The starting design was a 63-residue, four-helix minibinder against riboflavin kinase from Candidatus Hadarchaeia.

Target sequence: MPEKSWIELLMLLAGEGATREEIRISSASLARHFGVSKQTVIRKLGELEERSLISRRVEPRGQFIRITSAGMSALRAMHQELEKILKQEPAKITLTGKVVTGMGEGSYYVGHPGYSEQFKRELGYLPYPGTLDIKLDRASLELKETLMRLPSKQVSGFKTSERTFGPVKIFPSKLKGETGAVVIPNRTHHTDILEIIAPHNLRKAIGLKDGDPVKVEVFL

Starting binder sequence: RRRRRDDASDAWFRSRSPRVISRLERYFSGKSRRSLRFLFRFFYFNEGDVRLALFLRALLRRR

Co-folded model of the target and the binder:
């Protein structure tokens, strides 16, 4: 009866990667994670197997578990319930700061052929070769650092005969109604400067000057 | 008083209506920190749902 006890074990296995491949995990380790006896874990694994939500094989070297397509469907049903709640509002955050003049580095990277084709593919437009640079307030800097730890669109790094260019994370964004994207290179993610690309020169399109306060809506 | 309310998770909370936040909190009501960590890993690694990942991170930080 209540499927809630097996759903938590299924979530644990999913969080350990069992949705993509077999994982090696002992019943003792699972018991410690759940805070229950090993016998309780063995029973819960049996319930998951009986419902065909996992496949499990035991060898001398360990226990290997994978979540089945039926198990994935159960987890996705939970996600679908949460999606109904989230559909009420689009997910976004707001970063705030002031317009600054950068050192020209954004022009060089954004305009480079190695990146610009990828930006066009990921964003649906070829960006103006330059960035609008925003000096973030302290709260927004912490937000930027959290964004770096989350999955996102990105463009791949590449090499030329002269140097290596790293990957860059991308977050679709809006600023005063204008479409753009926040770009965060791996190398410089710890600075308080936020770089924004767009299909147009945002300074000219909006009439922004250094020191102007701005809010950037970042879509997640 | 919490200094960490300024991270992306806190900003996400501030940008949502109270109704959406309340429904999400109700949905996760009664779940242990362990379960919330498993859910965070699931949404982060398997579903790629930044919205739910940020929410769960903020919820874990409140405890």
């Amino acid at each position: 009866m209540p499927e809630k006890s097996w759903i938590e074990l299924l979530m644990l296995l999913a969080g350990e990667g069992a949705t993509r491949e077999e994982i090696r995990i002992s019943s003792a380790s699972l018991a410690r994670h759940f805070g229950v006896s090993k016998q309780t874990v063995i029973r819960k694994l049996g319930e998951l197997e009986e419902r065909s939500l996992i496949s499990r094989r035991v060898e001398p070297r360990g226990q290997f578990i994978r979540i089945t397509s039926a198990g994935m469907s159960a987890l996705r049903a939970m996600h679908q319930e949460l999606e109904k709640i989230l559909k009420q509002e689009p997910a976004k955050i707001t970063l705030t700061g002031k317009v600054v003049t950068g050192m020209g580095e954004g022009s060089y990277y954004v305009g480079h052929p190695g990146y610009s084709e990828q930006f066009k593919r990921e964003l649906g437009y070829l960006p103006y070769p330059g960035t609008l640079d925003i000096k973030l307030d302290r709260a927004s800097l912490e937000l930027k650092e959290t964004l770096m730890r989350l999955p996102s669109k990105q463009v791949s790094g590449f090499k030329t005969s002269e140097r290596t260019f790293g990957p860059v994370k991308i977050f679709p964004s809006k600023l005063k109604g204008e479409t753009g994207a926040v770009v965060i290179p791996n190398r410089t993610h710890h600075t308080d400067i936020l770089e924004i690309i767009a299909p147009h020169n945002l300074r000219k399109a909006i009439g922004l000057k250094d020191g102007d306060p701005v809010k950037v809506e970042v879509f997640l | 008083r919490r200094r960490r309310r300024d991270d992306a998770s806190d900003a996400w909370f501030r940008s949502r209506s109270p109704r959406v936040i309340s429904r999400l909190e109700r949905y996760f009501s009664g779940k242990s920190r362990r379960s919330l960590r498993f859910l965070f890993r699931f949404f982060y690694f398997n579903e790629g749902d930044v919205r739910l990942a940020l929410f769960l991170r903020a919820l874990l930080r409140r405890r």

Binder helices 2, 3 and 4 set L24, Y27, F28, F43 and L52 against a target helix, along the stretch from M78 to L86. Binder F38, L39 and F42 reached a neighbouring helix around target M11, while the binder loop carrying R16 and S17 hydrogen-bonded to target E89. All structures and binding outcomes here were computed, not measured. Each variant was made by editing the running best binder, initially the starting design.

## Variant 1: S17H, R34S, Y44L

Together, S17H, R34S and Y44L greatly reduced predicted binding. Binder S17 had hydrogen-bonded to target E89 and binder R34 to the backbone of target H33, while binder Y44 only grazed target R149. Serine probably lacked arginine's reach, but without a reliably modelled complex, no single edit could be blamed.

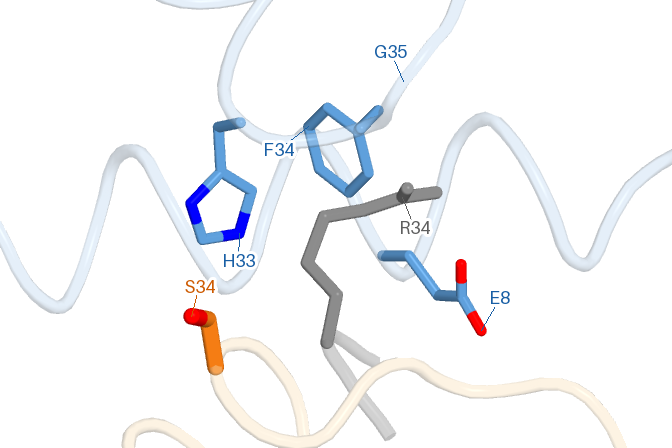
R34S near target H33 and F34, with the old side chain gray, the new one orange and target residues blue. Throughout, dashed lines are the polar contacts of just the one model drawn; a bond that most other predictions lack is treated as absent in the text.

## Variant 2: R34Y, F38Y, E47D

With R34Y, F38Y and E47D, predicted binding was sharply reduced, and the binder's placement became uncertain. F38Y added a hydroxyl to a ring that had rested against target M11, L12 and H33, possibly an awkward place for a polar group. The other edits altered the hydrogen-bond partners of target H33 and H79.

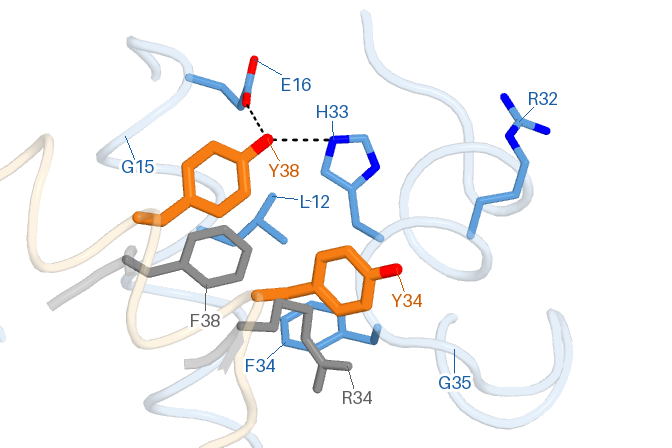
F38Y and R34Y beside target L12, H33 and F34.

## Variant 3: R16W, R19D, F28L

R16W, R19D and F28L left predicted binding much reduced. Binder R16 had hydrogen-bonded to the target E89 backbone, binder F28 had touched target L82, and binder R19 had no consistent partner. Disturbing either contact could have mattered, though the new contacts could not be established.

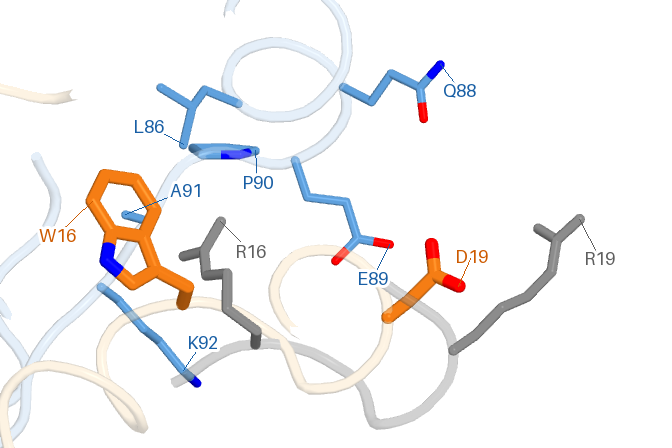
R16W and R19D near target E89 and A91.

## Variant 4: Y44W

Y44W reduced predicted binding. The helix 3 tyrosine had brushed target R149, whereas tryptophan found no lasting partner. Elsewhere, binder W12 lost contact with target L86. The larger ring may have unsettled the fit, but the local contacts explained little.

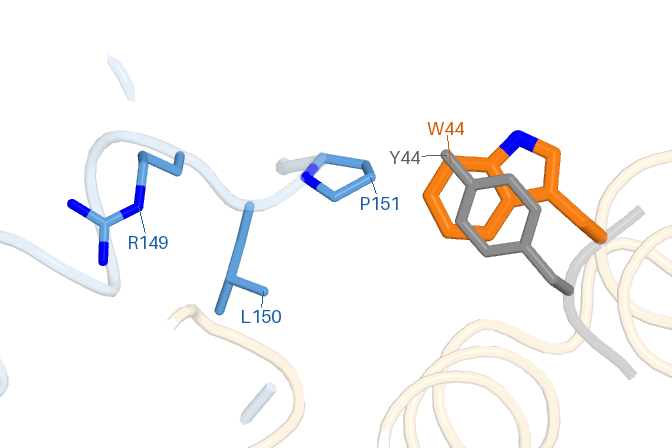
Y44W beside target R149, L150 and P151.

## Variant 5: F38Q, L52Q, L54Y

Combining F38Q, L52Q and L54Y strongly reduced predicted binding and gave no dependable arrangement. Binder F38 had covered target M11 and L12, and binder L52 had met target L82 and L86. Polar glutamines plausibly suited these greasy patches poorly. Binder L54 had only skimmed target T146 and L150.

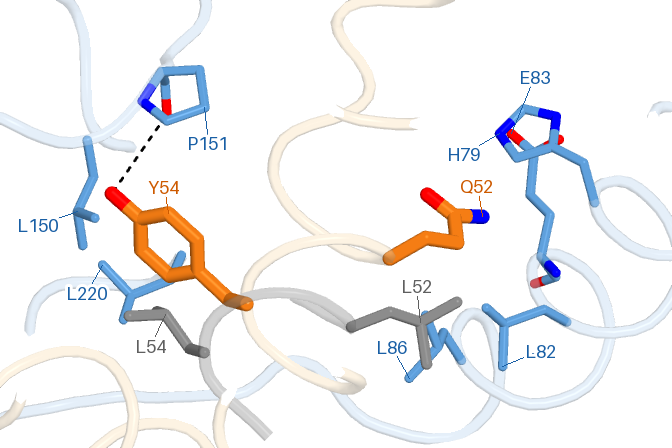
L52Q and L54Y with target L82, L86 and L150.

## Variant 6: R16D

R16D alone greatly reduced predicted binding. The loop arginine had lain against target A91 and hydrogen-bonded to the target E89 backbone. No trustworthy complex emerged, but aspartate is shorter, normally cannot donate a side-chain hydrogen bond, and may have been repelled by that glutamate.

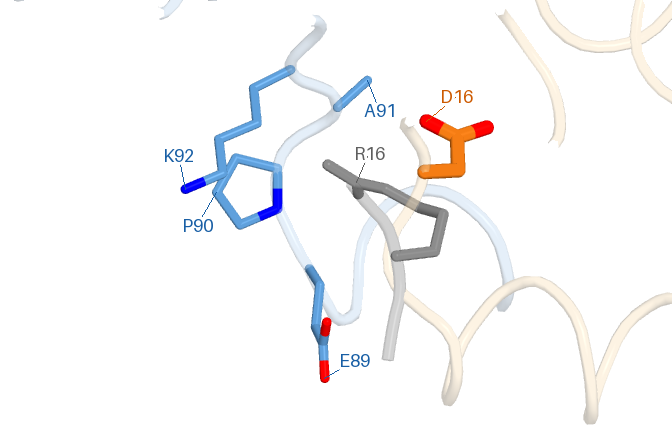
R16D next to target E89, P90 and A91.

## Variant 7: V20N, F43W, L54F

After V20N, F43W and L54F, predicted binding was severely reduced, with no clear docking geometry. Binder V20 had contacted target E89, binder F43 had sat against target H79 and L82, and binder L54 had been marginal. Added polarity at the first site or added bulk at the others could have been responsible.

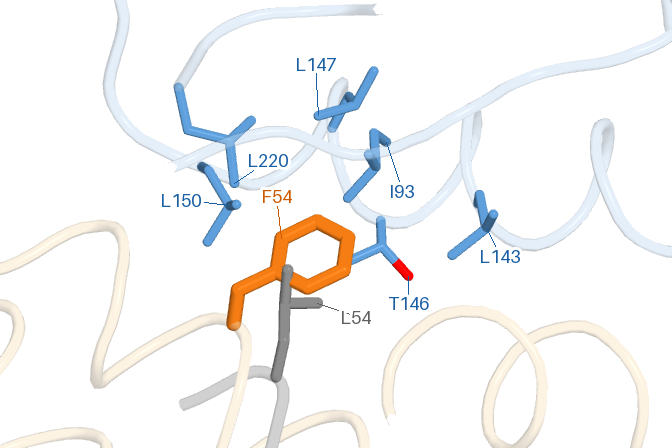
L54F among target T146, L147 and L150.

## Variant 8: F42I

F42I reduced predicted binding by a large margin. The helix 3 phenylalanine had bridged two target helices, touching A14 on one and L75 and M78 on the other. Isoleucine could not be placed reliably, and was perhaps too short to span them.

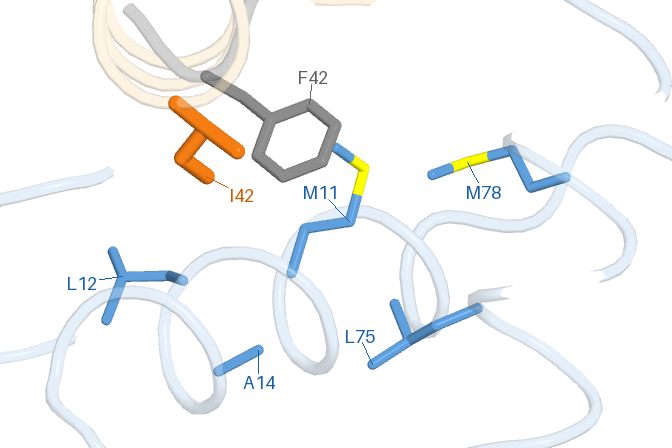
F42I with target A14, L75 and M78.

## Variant 9: A8F

With A8F, predicted binding was heavily reduced. The helix 1 alanine had tucked its methyl group against target L143. A phenyl ring may not have fitted there, although the model was too uncertain to demonstrate a clash.

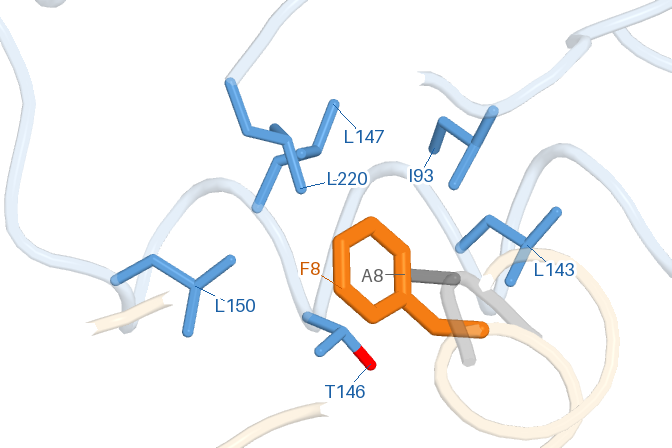
A8F near target L143, T146 and L147.

## Variant 10: L52W

L52W sharply reduced predicted binding, leaving the complex poorly defined. The helix 4 leucine had nestled against target L82 and L86. Since tryptophan is also hydrophobic, its size and shape were the likelier problem.

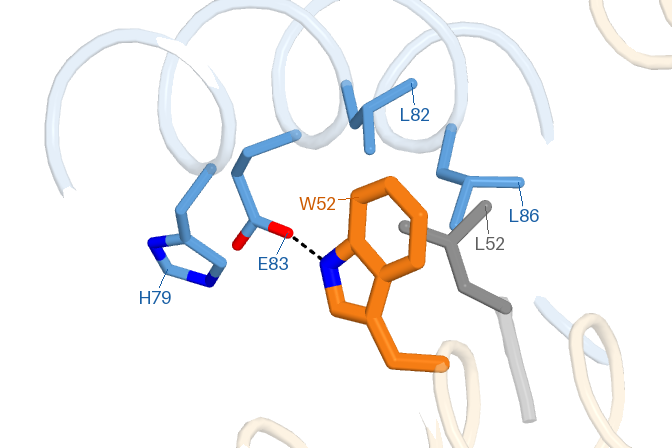
L52W beside target L82 and L86.

## Variant 11: V20S

V20S left predicted binding greatly reduced. The helix 2 valine had leaned on target E89, and serine's contacts were unresolved. Like the earlier asparagine, serine put a polar group where nonpolar packing may have been needed.

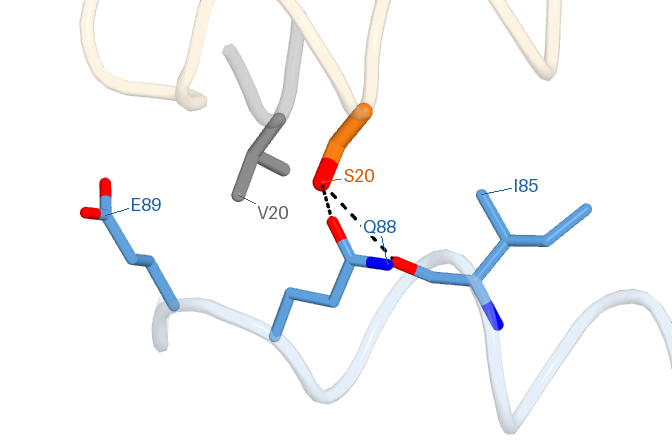
V20S with target I85, Q88 and E89.

## Variant 12: E47S

Under E47S, predicted binding was strongly reduced, and the binder had no settled position. The helix 3 glutamate had lain along target H79 and hydrogen-bonded to it. Serine, like the earlier aspartate, may have been too short to cover the histidine.

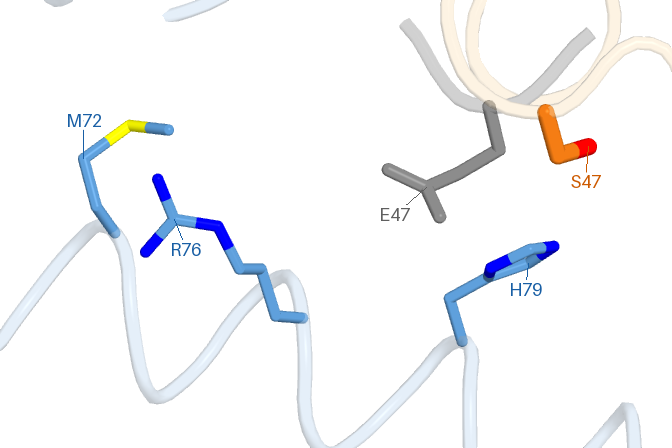
E47S near target R76 and H79.

## Variant 13: S17Q, R19Q, D49E

S17Q, R19Q and D49E reduced predicted binding substantially. Binder loop residues S17 and D49 had hydrogen-bonded to target E89 and H79 respectively, while binder R19 lacked a regular contact. Longer side chains might have misaligned those bonds, but no credible complex was available to confirm it.

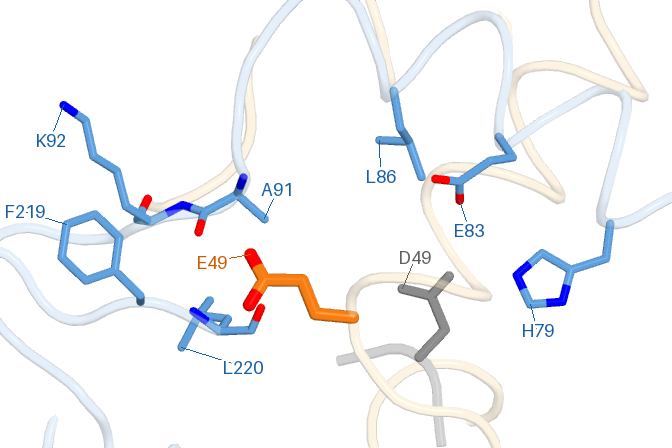
D49E laid onto the earlier design's pose, near target H79 and E83.

## Variant 14: D6E, L39S, D49E

With D6E, L39S and D49E, predicted binding was much reduced and the new contacts were indeterminate. L39S removed a hydrophobic partner of target M11 and M78, a plausible cost. D49E retained a negative charge that had sat near target E83, and binder D6 had hardly reached target E142. The starting design remained the running best.

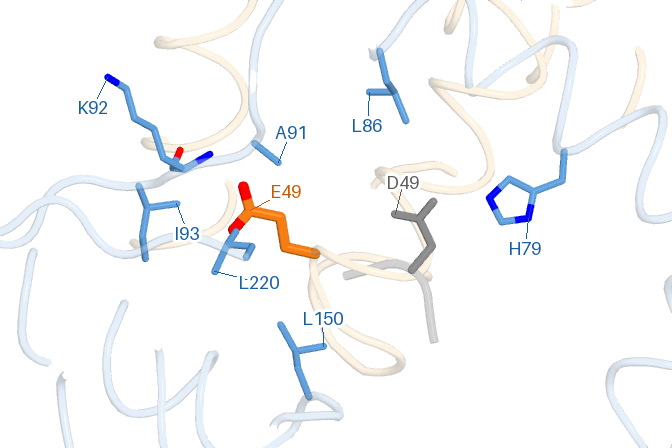
D49E overlaid on the earlier design's pose, with target H79 and L86.

## Variant 15: W12Y, S29E, K31F

W12Y, S29E and K31F improved predicted binding. Binder W12 had contacted target L86 and I93, whereas tyrosine met target A91. Two previously unengaged binder loop positions joined in: E29 made a backbone hydrogen bond to target K4, and F31 settled against target K4, I7 and E8, probably using their nonpolar portions.

The binder also shifted. Its R16 and L24 gained contact with target L86, and its S35 with target E8. Binder N46 and E47 lost hydrogen bonds to target T19 and H79, and binder R51 lost its salt bridge to target E83. Added packing may have outweighed these losses, though no edit could be credited alone. All three were carried forward.

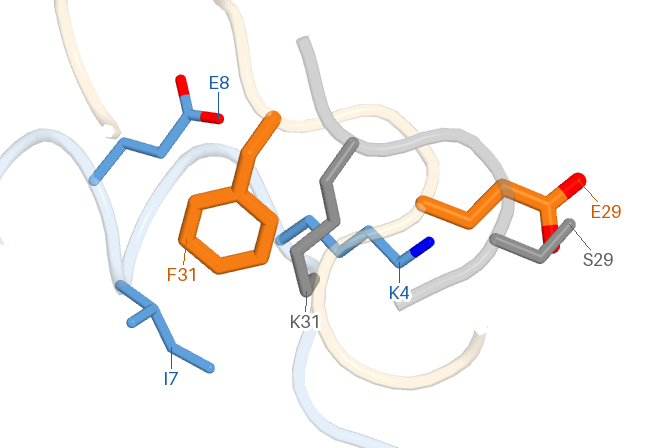
K31F and S29E beside target K4, I7 and E8.

## Variant 16: R23L, F31Y, D49Y

R23L, F31Y and D49Y greatly reduced predicted binding relative to the new running best. Binder R23 had touched target I85 and hydrogen-bonded to target Q88, a bond leucine's side chain cannot make. The tyrosines added a hydroxyl near target I7 and bulk near target H79. Any of these could have hurt; the complex was too uncertain to tell, and none was kept.

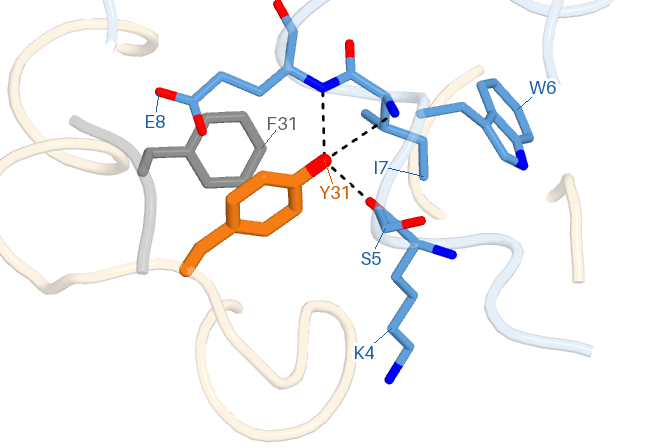
F31Y with target K4, I7 and E8.

## Variant 17: F38I

F38I greatly improved predicted binding. In the running best, this helix 3 phenylalanine had contacted target M11, L12 and G15. Isoleucine kept target M11 and picked up target F34. Elsewhere, binder A11 moved from target T146 to L147, binder L54 gained target L150, and binder V20 left target E89. A compact, branched hydrophobe perhaps seated the helix better while avoiding the polarity of the tyrosine and glutamine tried earlier. The edit was kept.

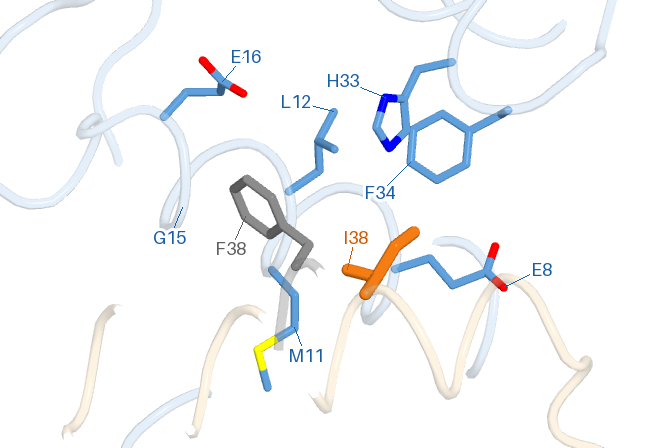
F38I among target M11, L12 and F34.

## The final design

The overall best carried W12Y, S29E, K31F and F38I. Its predicted binding was greatly improved over the start, and its interface was modelled with confidence.

Final binder sequence: RRRRRDDASDAYFRSRSPRVISRLERYFEGFSRRSLRILFRFFYFNEGDVRLALFLRALLRRR

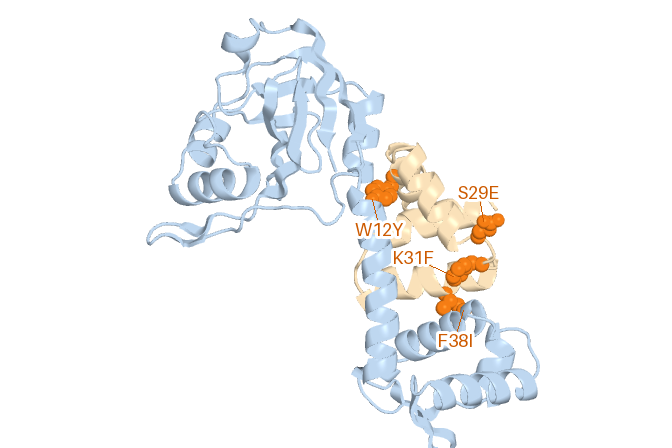
The final complex, with the target pale blue, the binder pale orange and side chains that differ from the start as orange spheres.

The predictions favored closely fitted hydrophobic side chains over target M11, M78, L82 and L86, supplied by binder L24, Y27, F28, I38, L39, F42, F43 and L52. Shape preferences were local: isoleucine beat phenylalanine at binder position 38, but the reverse held at 42. Binder Y12, E29 and F31 were favored only as a group, and the last two were not among the final interface contacts.

Around that core, the predictions favored keeping binder R16 to hydrogen-bond with the target backbone, a nonpolar V20, and the long E47 side chain against target H79. Evidence for the hydrogen-bonding binder residues S17, R23, R34 and D49 came only from combined edits. On the binder, the predictions argued against larger aromatic side chains at 8, 44 and 52, aspartate at 16, serine at 20 or 47 and, less certainly, polar replacements within the hydrophobic core.